Biochemist: What surface does this nanobody cover on its target, a bacterial GATA-type domain-containing protein?

Structural biologist: A largely hydrophobic helical face, plus loops near both ends of the chain. The structures and changes in binding we discuss are all computed, not measured.

Biochemist: The target sequence is MCWGIECNNGWYELLSSVCWRIFQHEKNIADRVRIRNENNKENDQSDLEYIPVKFDQIKEKFGGLRIYYSGGDDYVEGVVGMAEEYSYKVCEVCGNSGKPNKGGWITTLCNNCRNKDEKWIPPEFPG

The starting binder, our first reference, is QVQLQESGGGLVQAGGSLRLSCAASGTSDSIFYTGWYRQAPGKEREFVATIFYFDLTIYADSVKGRFTISRDNAKNTVYLQMNSLKPEDTAVYYCAVLVTGAASPDETKKYWGQGTQVTVSS

Predicted starting complex, target first:
Amino acid sequence: MCWGIECNNGWYELLSSVCWRIFQHEKNIADRVRIRNENNKENDQSDLEYIPVKFDQIKEKFGGLRIYYSGGDDYVEGVVGMAEEYSYKVCEVCGNSGKPNKGGWITTLCNNCRNKDEKWIPPEFPG
Amino acid sequence: QVQLQESGGGLVQAGGSLRLSCAASGTSDSIFYTGWYRQAPGKEREFVATIFYFDLTIYADSVKGRFTISRDNAKNTVYLQMNSLKPEDTAVYYCAVLVTGAASPDETKKYWGQGTQVTVSS
């Protein structure tokens, strides 16, 4: 089942980068298993036990990106963790450089979007 | 080589619904994302929605809550369900895919459909 994000589109490129790194990581694991099988060689147990990532929820919480998922491994945890940390430097609305406000309801925005000049520019396809 | 065929466009009254389909033929195991884009006459092509390999979906602000992108892997088809249509949704709708090359993770190929016309009358 497809589902949407529970945050503004300014984090699109960050999320696309997360997805790209995980996609390539999982393709590499699958390729290693396939190649070793074709050559009648044993596989690493971690490759055989790998569970592909499934995203459960992606949302904004306290000004930052939060990515909830099942499956994956330490590589995936690192990719997700870096993206969540970096989101505090990215305007949630437009994707330009941003920062959290202090006090009150915390959001991560650039000055223009905090002043309600909202302009997310979708990525040009192809990317 | 991947070929994309859009279908489901047509003429509909404002407030109505349409379901667009994007059927892929050829190899599909390396599709990273499928996107819908639209272009009205005299305007730049604009992003509508993306579905990534992981079923993560992202929508342009102008269509959030009205449009839903989904995928049927058995039919190798991506859908765009368009509800509460407005005259400003009138455009040629294109699907596009990004695929990774078999030889290298950095090698990507981009494929576009030929488009399907959506016309929303008042």

Numbering runs sequentially along each chain, with no antibody scheme. The first round is L98V in CDR3, where leucine rests on target F125. With only that difference, would binding stay the same?

Structural biologist: No, it is predicted to fall sharply. Valine only grazes target P126, and binder Y37, T50 and K110 also lose contacts. The shorter side chain probably cannot reach far enough to support the target's C-terminal tail.

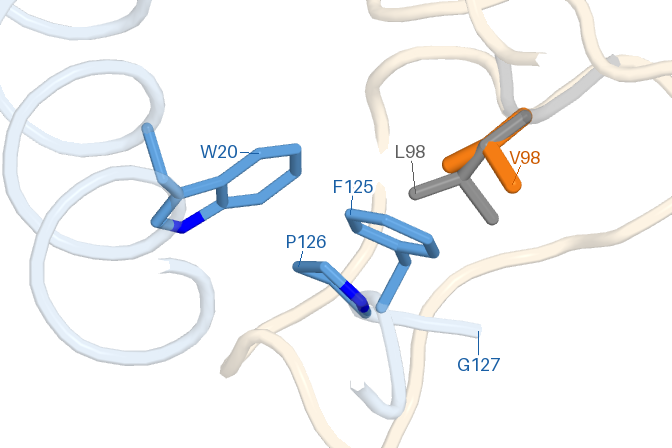
L98V near target W20, F125 and P126, with the old side chain gray, the new one orange and target residues blue. These views use one predicted model apiece and draw its polar contacts as dashes; a bond that most other predictions lack is treated as absent in the text.

Biochemist: Suppose we introduce D55N in CDR2 and P105V in CDR3. D55 lies against target C2, and the P105 backbone hydrogen-bonds to target Q24. What happens?

Structural biologist: Binding would probably weaken. N55 finds no stable partner, and V105 packs against Q24 without the hydrogen bond. Binder I58 gains target W120, but T50 loses its bond to target Y12. Neither substitution can be blamed alone.

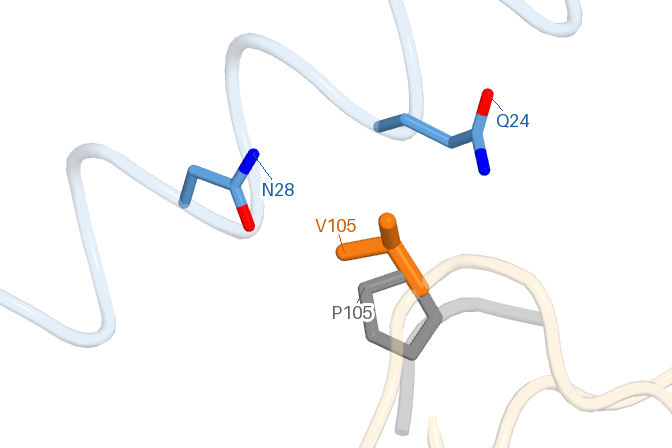
P105V beside target Q24 and N28.

Biochemist: Briefly, what is the expected effect of L98F, replacing that leucine on target F125 with a ring?

Structural biologist: It is expected to diminish binding. The ring settles on target W20 instead, while binder T50 loses its bond to target Y12 and K110 leaves target P126. With both a smaller and a larger residue faring worse, leucine seems to fit this space best.

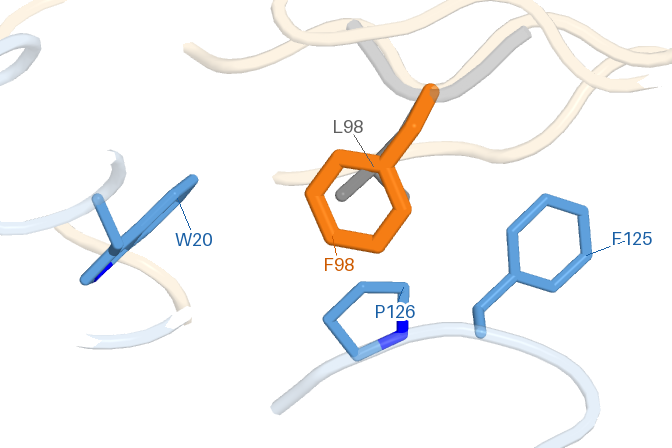
L98F with target W20, F125 and P126.

Biochemist: D106 in CDR3 only brushes target Q24. Does D106W favour or disfavour binding?

Structural biologist: The prediction disfavours it. Tryptophan makes no more of Q24, and the bond from binder T50 to target Y12 disappears. Perhaps exposing a large hydrophobic ring is costly, but the local contacts explain little.

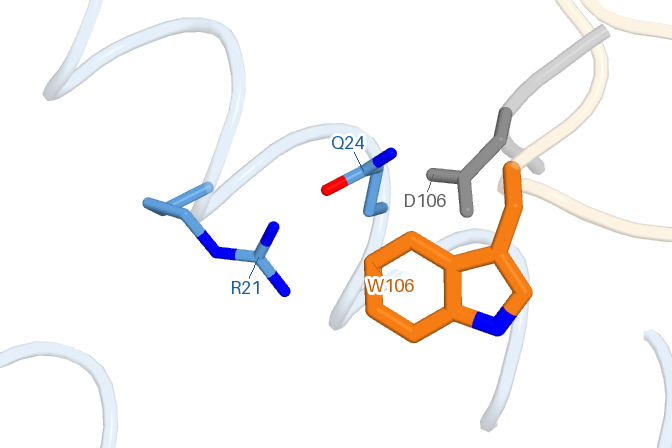
D106W near target R21 and Q24.

Biochemist: Does P105L, at the proline whose backbone bonds to target Q24, gain or lose affinity?

Structural biologist: It loses predicted affinity. Leucine reaches target W20, but the Q24 bond goes, as does the contact of binder K110 with target P126. Proline's rigidity may help position the loop in this version of the binder.

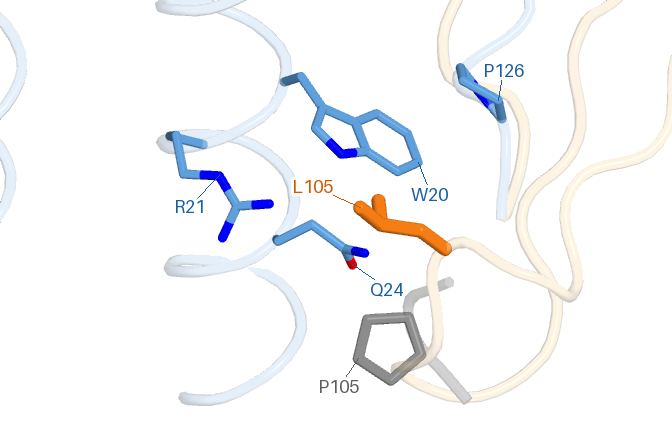
P105L with target W20, R21, Q24 and P126, the old binder overlaid on the new pose.

Biochemist: Take Y33T in CDR1 together with D55G. Y33 sits on target F125, and D55 on target C2. Would binding be unchanged?

Structural biologist: No, it is predicted to increase, and this becomes the reference. T33 packs on target P126 and hydrogen-bonds to its backbone, while G55 makes a backbone-to-backbone bond with target W3. Binder Y37 gains packing on target P123 and E124 and a bond to the P123 backbone, though K110 loses target P126. Removing the tyrosine's bulk may let the tail lie closer, but this round cannot divide the credit.

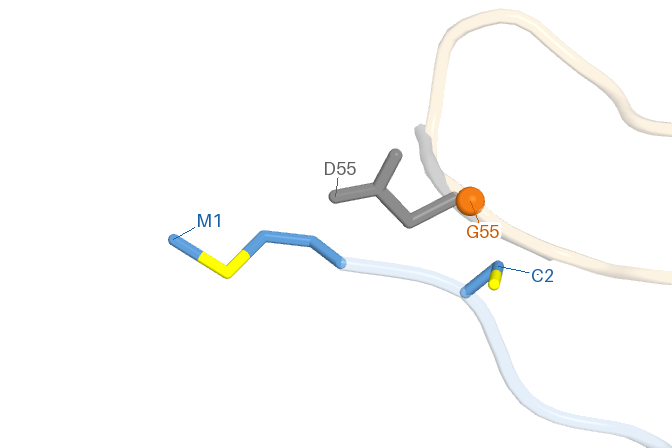
D55G beside target M1 and C2.

Biochemist: Suppose P105L goes into this new reference, where the proline only skims target W20. What then?

Structural biologist: Probably little change in binding. Leucine skims W20 too. Here the proline has no Q24 bond to lose, which may be why the same substitution has a different outcome.

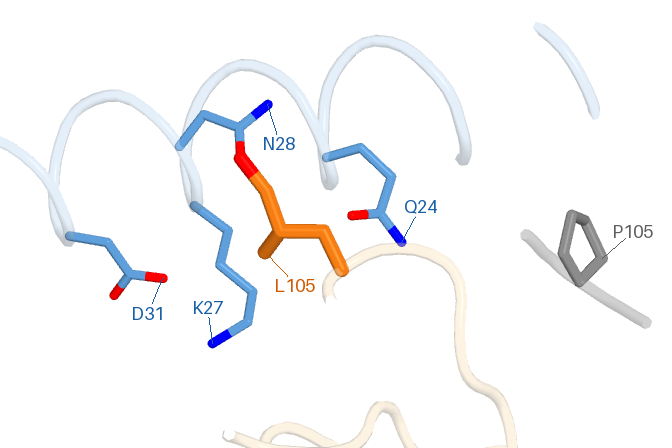
P105L with target Q24, K27, N28 and D31, the old binder overlaid on the new pose.

Biochemist: Binder I58 in CDR2 packs against target Y12. What should we expect from I58F?

Structural biologist: It is expected to enhance binding, and the reference now carries it alongside Y33T and D55G. Phenylalanine keeps Y12 and adds target I5 and L15. Its flat, nonpolar ring plausibly fills a hydrophobic patch that isoleucine only partly covers.

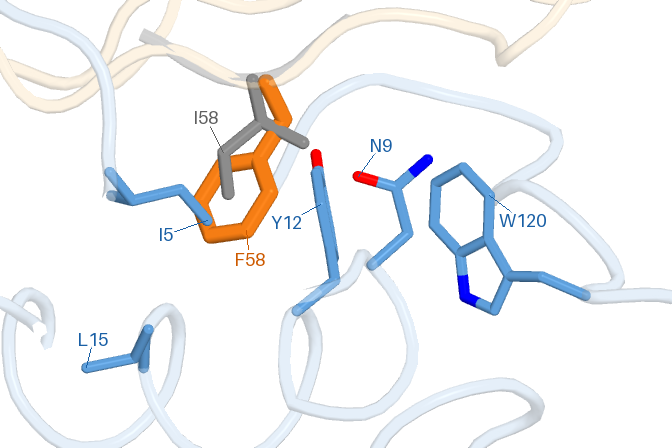
I58F among target I5, N9, Y12, L15 and W120.

Biochemist: Binder G55 now has only glancing contact with target C2 and W3. Comment on whether G55Y favours binding.

Structural biologist: It is predicted neither to help nor to hurt. Tyrosine hardly meets C2, and binder T57 loses its bond to the target W3 backbone. There seems to be no pocket here to reward a ring.

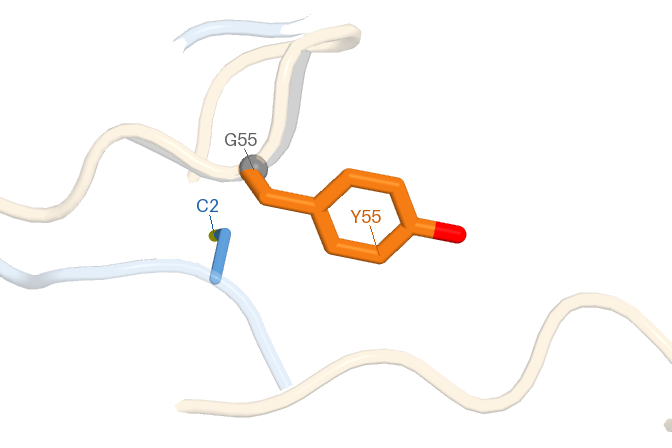
G55Y near target C2.

Biochemist: In CDR3, A96 contacts target F125 and P126, and K110 lies on F125. Does A96P with K110G gain or lose affinity?

Structural biologist: It loses a great deal of predicted affinity. P96 keeps only F125, and G110 scarcely reaches the tail. Binder T33 shifts onto F125, giving up its packing and bond with P126, and Y37 stops packing on target P123. Proline removes a backbone NH and glycine adds flexibility, so either could unsettle the base of CDR3.

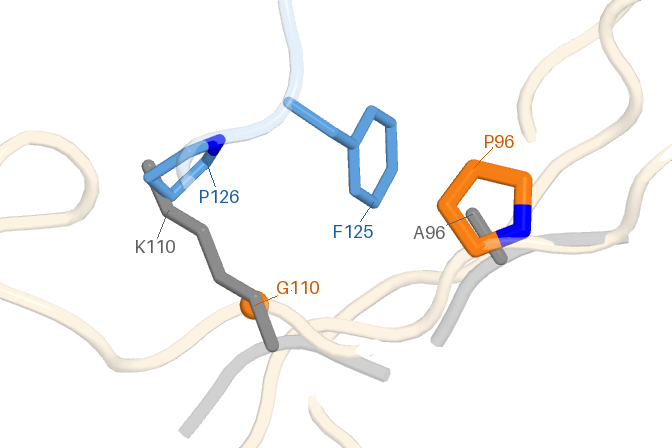
A96P and K110G with target F125 and P126.

Biochemist: F32 in CDR1 covers target C19, W20 and F23, and F58 covers target I5, Y12 and L15. Would binding hold steady with F32W and F58W?

Structural biologist: No, it is predicted to drop steeply. Both tryptophans keep those partners, and W58 adds target N9. However, binder T50 loses target Y12 entirely, and L56 loses target L15. One or both rings may be too large, displacing their neighbours from the helix.

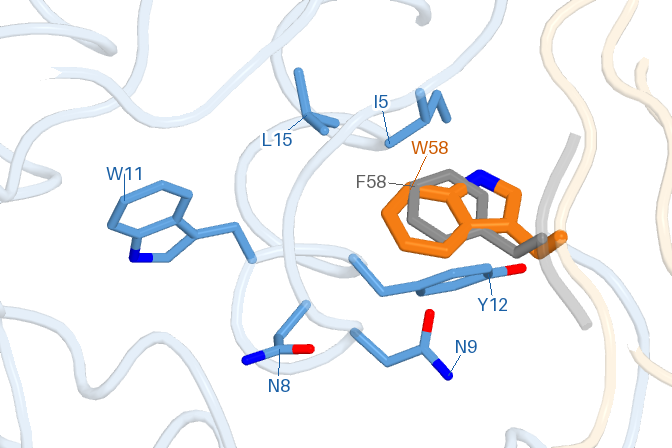
F58W with target I5, N9, Y12 and L15.

Biochemist: Suppose we make V97T and T100I in CDR3. V97 is at the fringe of target F125, and T100 leans on target F23. What follows?

Structural biologist: Probably much the same binding. T97 stays marginal, I100 adds target W20 and K27, and the binder P105 backbone bonds to target Q24 again. The extra contacts bring no clear benefit, so the reference stays.

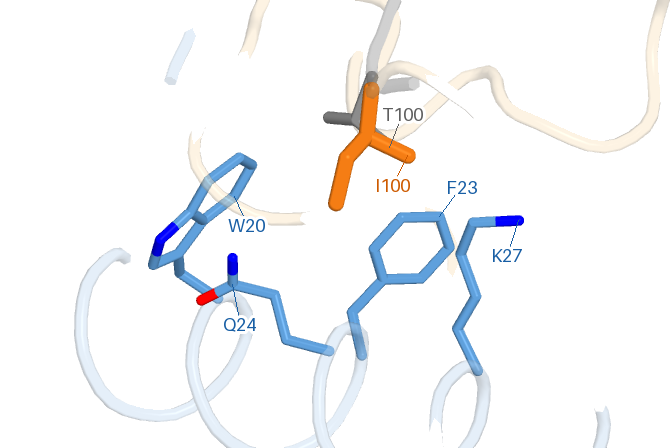
T100I with target W20, F23, Q24 and K27.

Biochemist: In short, what is expected of Y59M? That CDR2 tyrosine bonds to target N9 through its backbone.

Structural biologist: No appreciable effect on binding is expected. Methionine keeps the bond, which needs no particular side chain. Binder K64 loses its own bond to N9, and L56 leaves target L15, at little apparent cost.

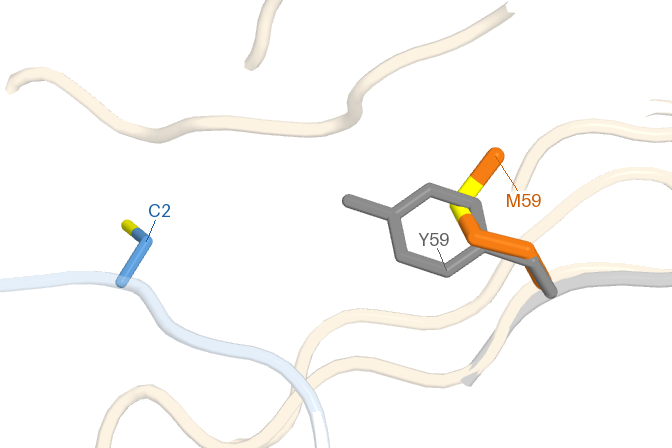
Y59M with target C2.

Biochemist: Does F32L with T100N favour or disfavour binding? F32 spans target C19, W20 and F23, and T100 touches F23.

Structural biologist: The pair disfavours predicted binding. L32 no longer reaches C19, while N100 stays on F23. Binder F58 loses target I5, and the bonds from binder T57 to target W3 and K64 to target N9 go. Poorer coverage of the helix by leucine is plausible, but the polar asparagine could contribute.

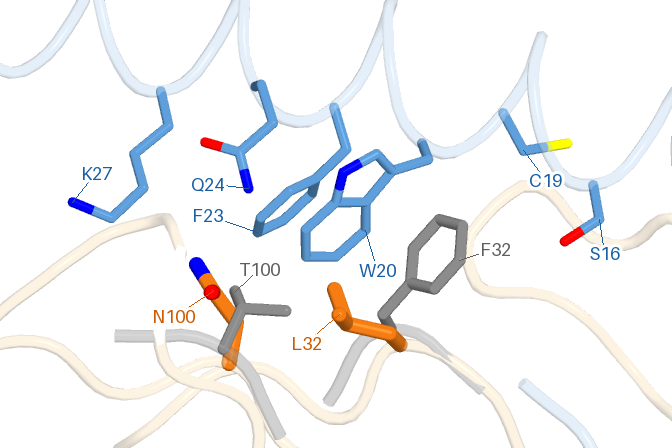
F32L and T100N with target C19, W20 and F23.

Biochemist: T50 in CDR2 hydrogen-bonds to target Y12 and packs on it and P126. Y111 in CDR3 barely meets target F125. Does T50V with Y111Q gain or lose affinity?

Structural biologist: Neither, in the prediction. Valine, shaped like threonine, keeps both packing partners without the bond, and Q111 remains peripheral. Binder L56 loses target L15, and T57 its bond to target W3. Shape seems to matter more than the hydroxyl at 50, so losing that bond probably does not by itself explain the earlier setbacks.

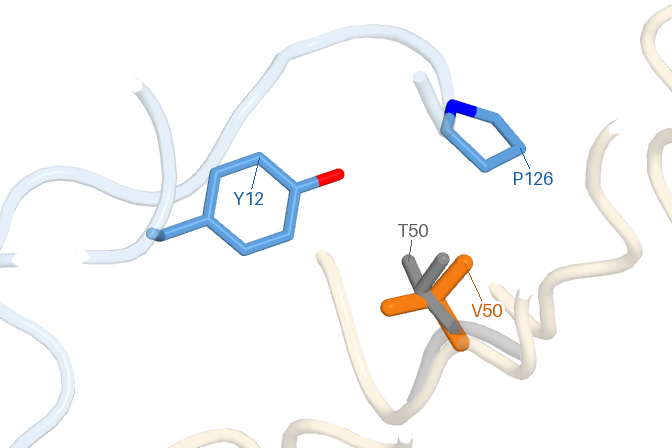
T50V with target Y12 and P126.

Biochemist: S30 in CDR1 touches target F23, and F54 in CDR2 nestles among target C19, I22, F23 and F55. With S30R and F54Y, would binding remain the same?

Structural biologist: Yes, it is predicted to stay about level. R30 keeps F23. Y54 retains the packing and adds hydrogen bonds to target E26 and the F23 backbone, while the CDR3 backbone gains bonds to target Q24 and K27. Such bonds may merely replace ones made with water.

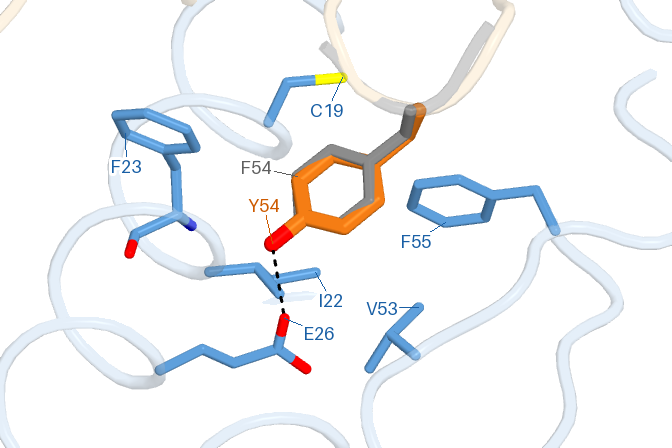
F54Y with target C19, I22, F23, E26 and F55.

Biochemist: Suppose G55D restores the aspartate, where glycine just brushes target C2 and W3. What happens?

Structural biologist: Probably little change in binding. Aspartate has no lasting contact, though binder F54 picks up target E26. Since this reversal costs so little, Y33T probably supplied most of the earlier pair's gain, with the caveat that F58 is now present.

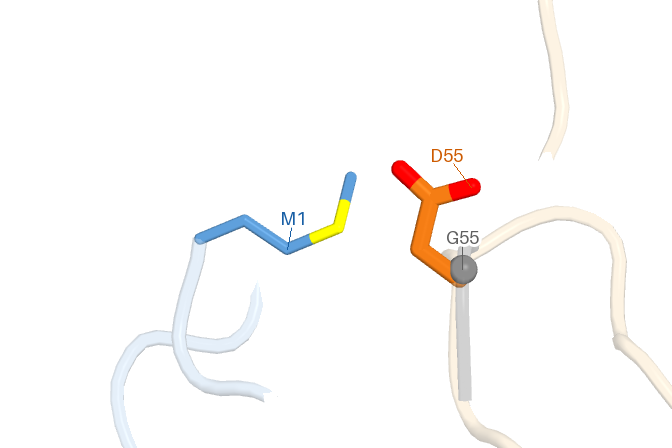
G55D near target M1.

Biochemist: F52 in CDR2 lies on target Y12, S16 and C19. What is the expected effect of F52Y?

Structural biologist: It is expected to diminish binding greatly. Tyrosine keeps the packing and hydrogen-bonds to Y12 and S16, but binder T50 loses its Y12 bond and L56 loses target L15. The site may be too snug for a hydroxyl, or burying one may cost more than its bonds repay.

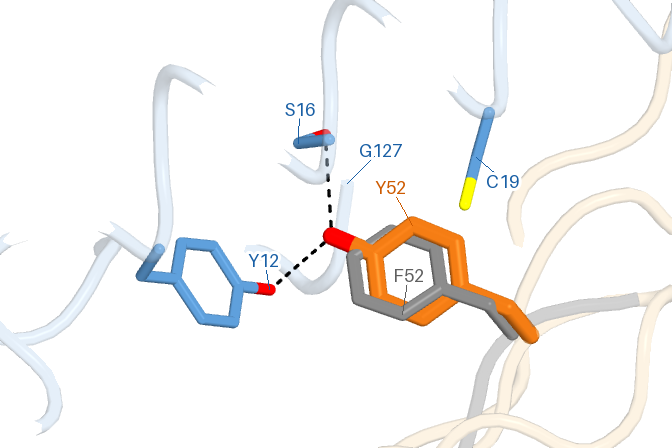
F52Y with target Y12, S16 and C19.

Biochemist: Which design is best overall?

Structural biologist: The one carrying Y33T, D55G and I58F, which has a confidently modelled interface and is predicted to bind better than the start. Its sequence is QVQLQESGGGLVQAGGSLRLSCAASGTSDSIFTTGWYRQAPGKEREFVATIFYFGLTFYADSVKGRFTISRDNAKNTVYLQMNSLKPEDTAVYYCAVLVTGAASPDETKKYWGQGTQVTVSS

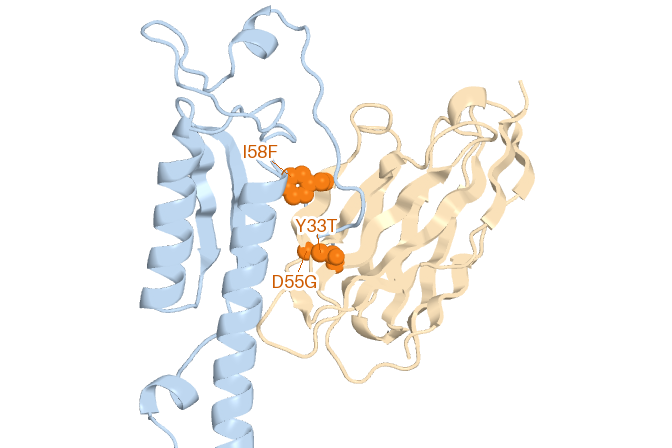
The final complex, with the target pale blue, the binder pale orange and the side chains that differ from the start as orange spheres.

Biochemist: So what does this target want from a binder?

Structural biologist: The predictions favor close-fitting nonpolar rings along its helical face: phenylalanine at binder 58 for target I5, Y12 and L15, at 52 for target Y12, S16 and C19, and probably at 32 for target C19, W20 and F23. Binder 54 appears to accept phenylalanine or tyrosine, and 50 threonine or valine.

For the target's tail, around F125 and P126, they favor a small hydrogen-bonding threonine at binder 33 and leucine at 98, with framework Y37 alongside and A96 and K110 left in place. Binder 55 and 59 look tolerant, while the preference at 105 depends on the background.

They argue against a hydroxyl on the ring at 52, resizing L98, tryptophan at 106, paired tryptophans at 32 and 58, and proline with glycine at the base of CDR3. Extra contacts alone do not ensure better predicted binding, especially when neighbouring residues lose theirs.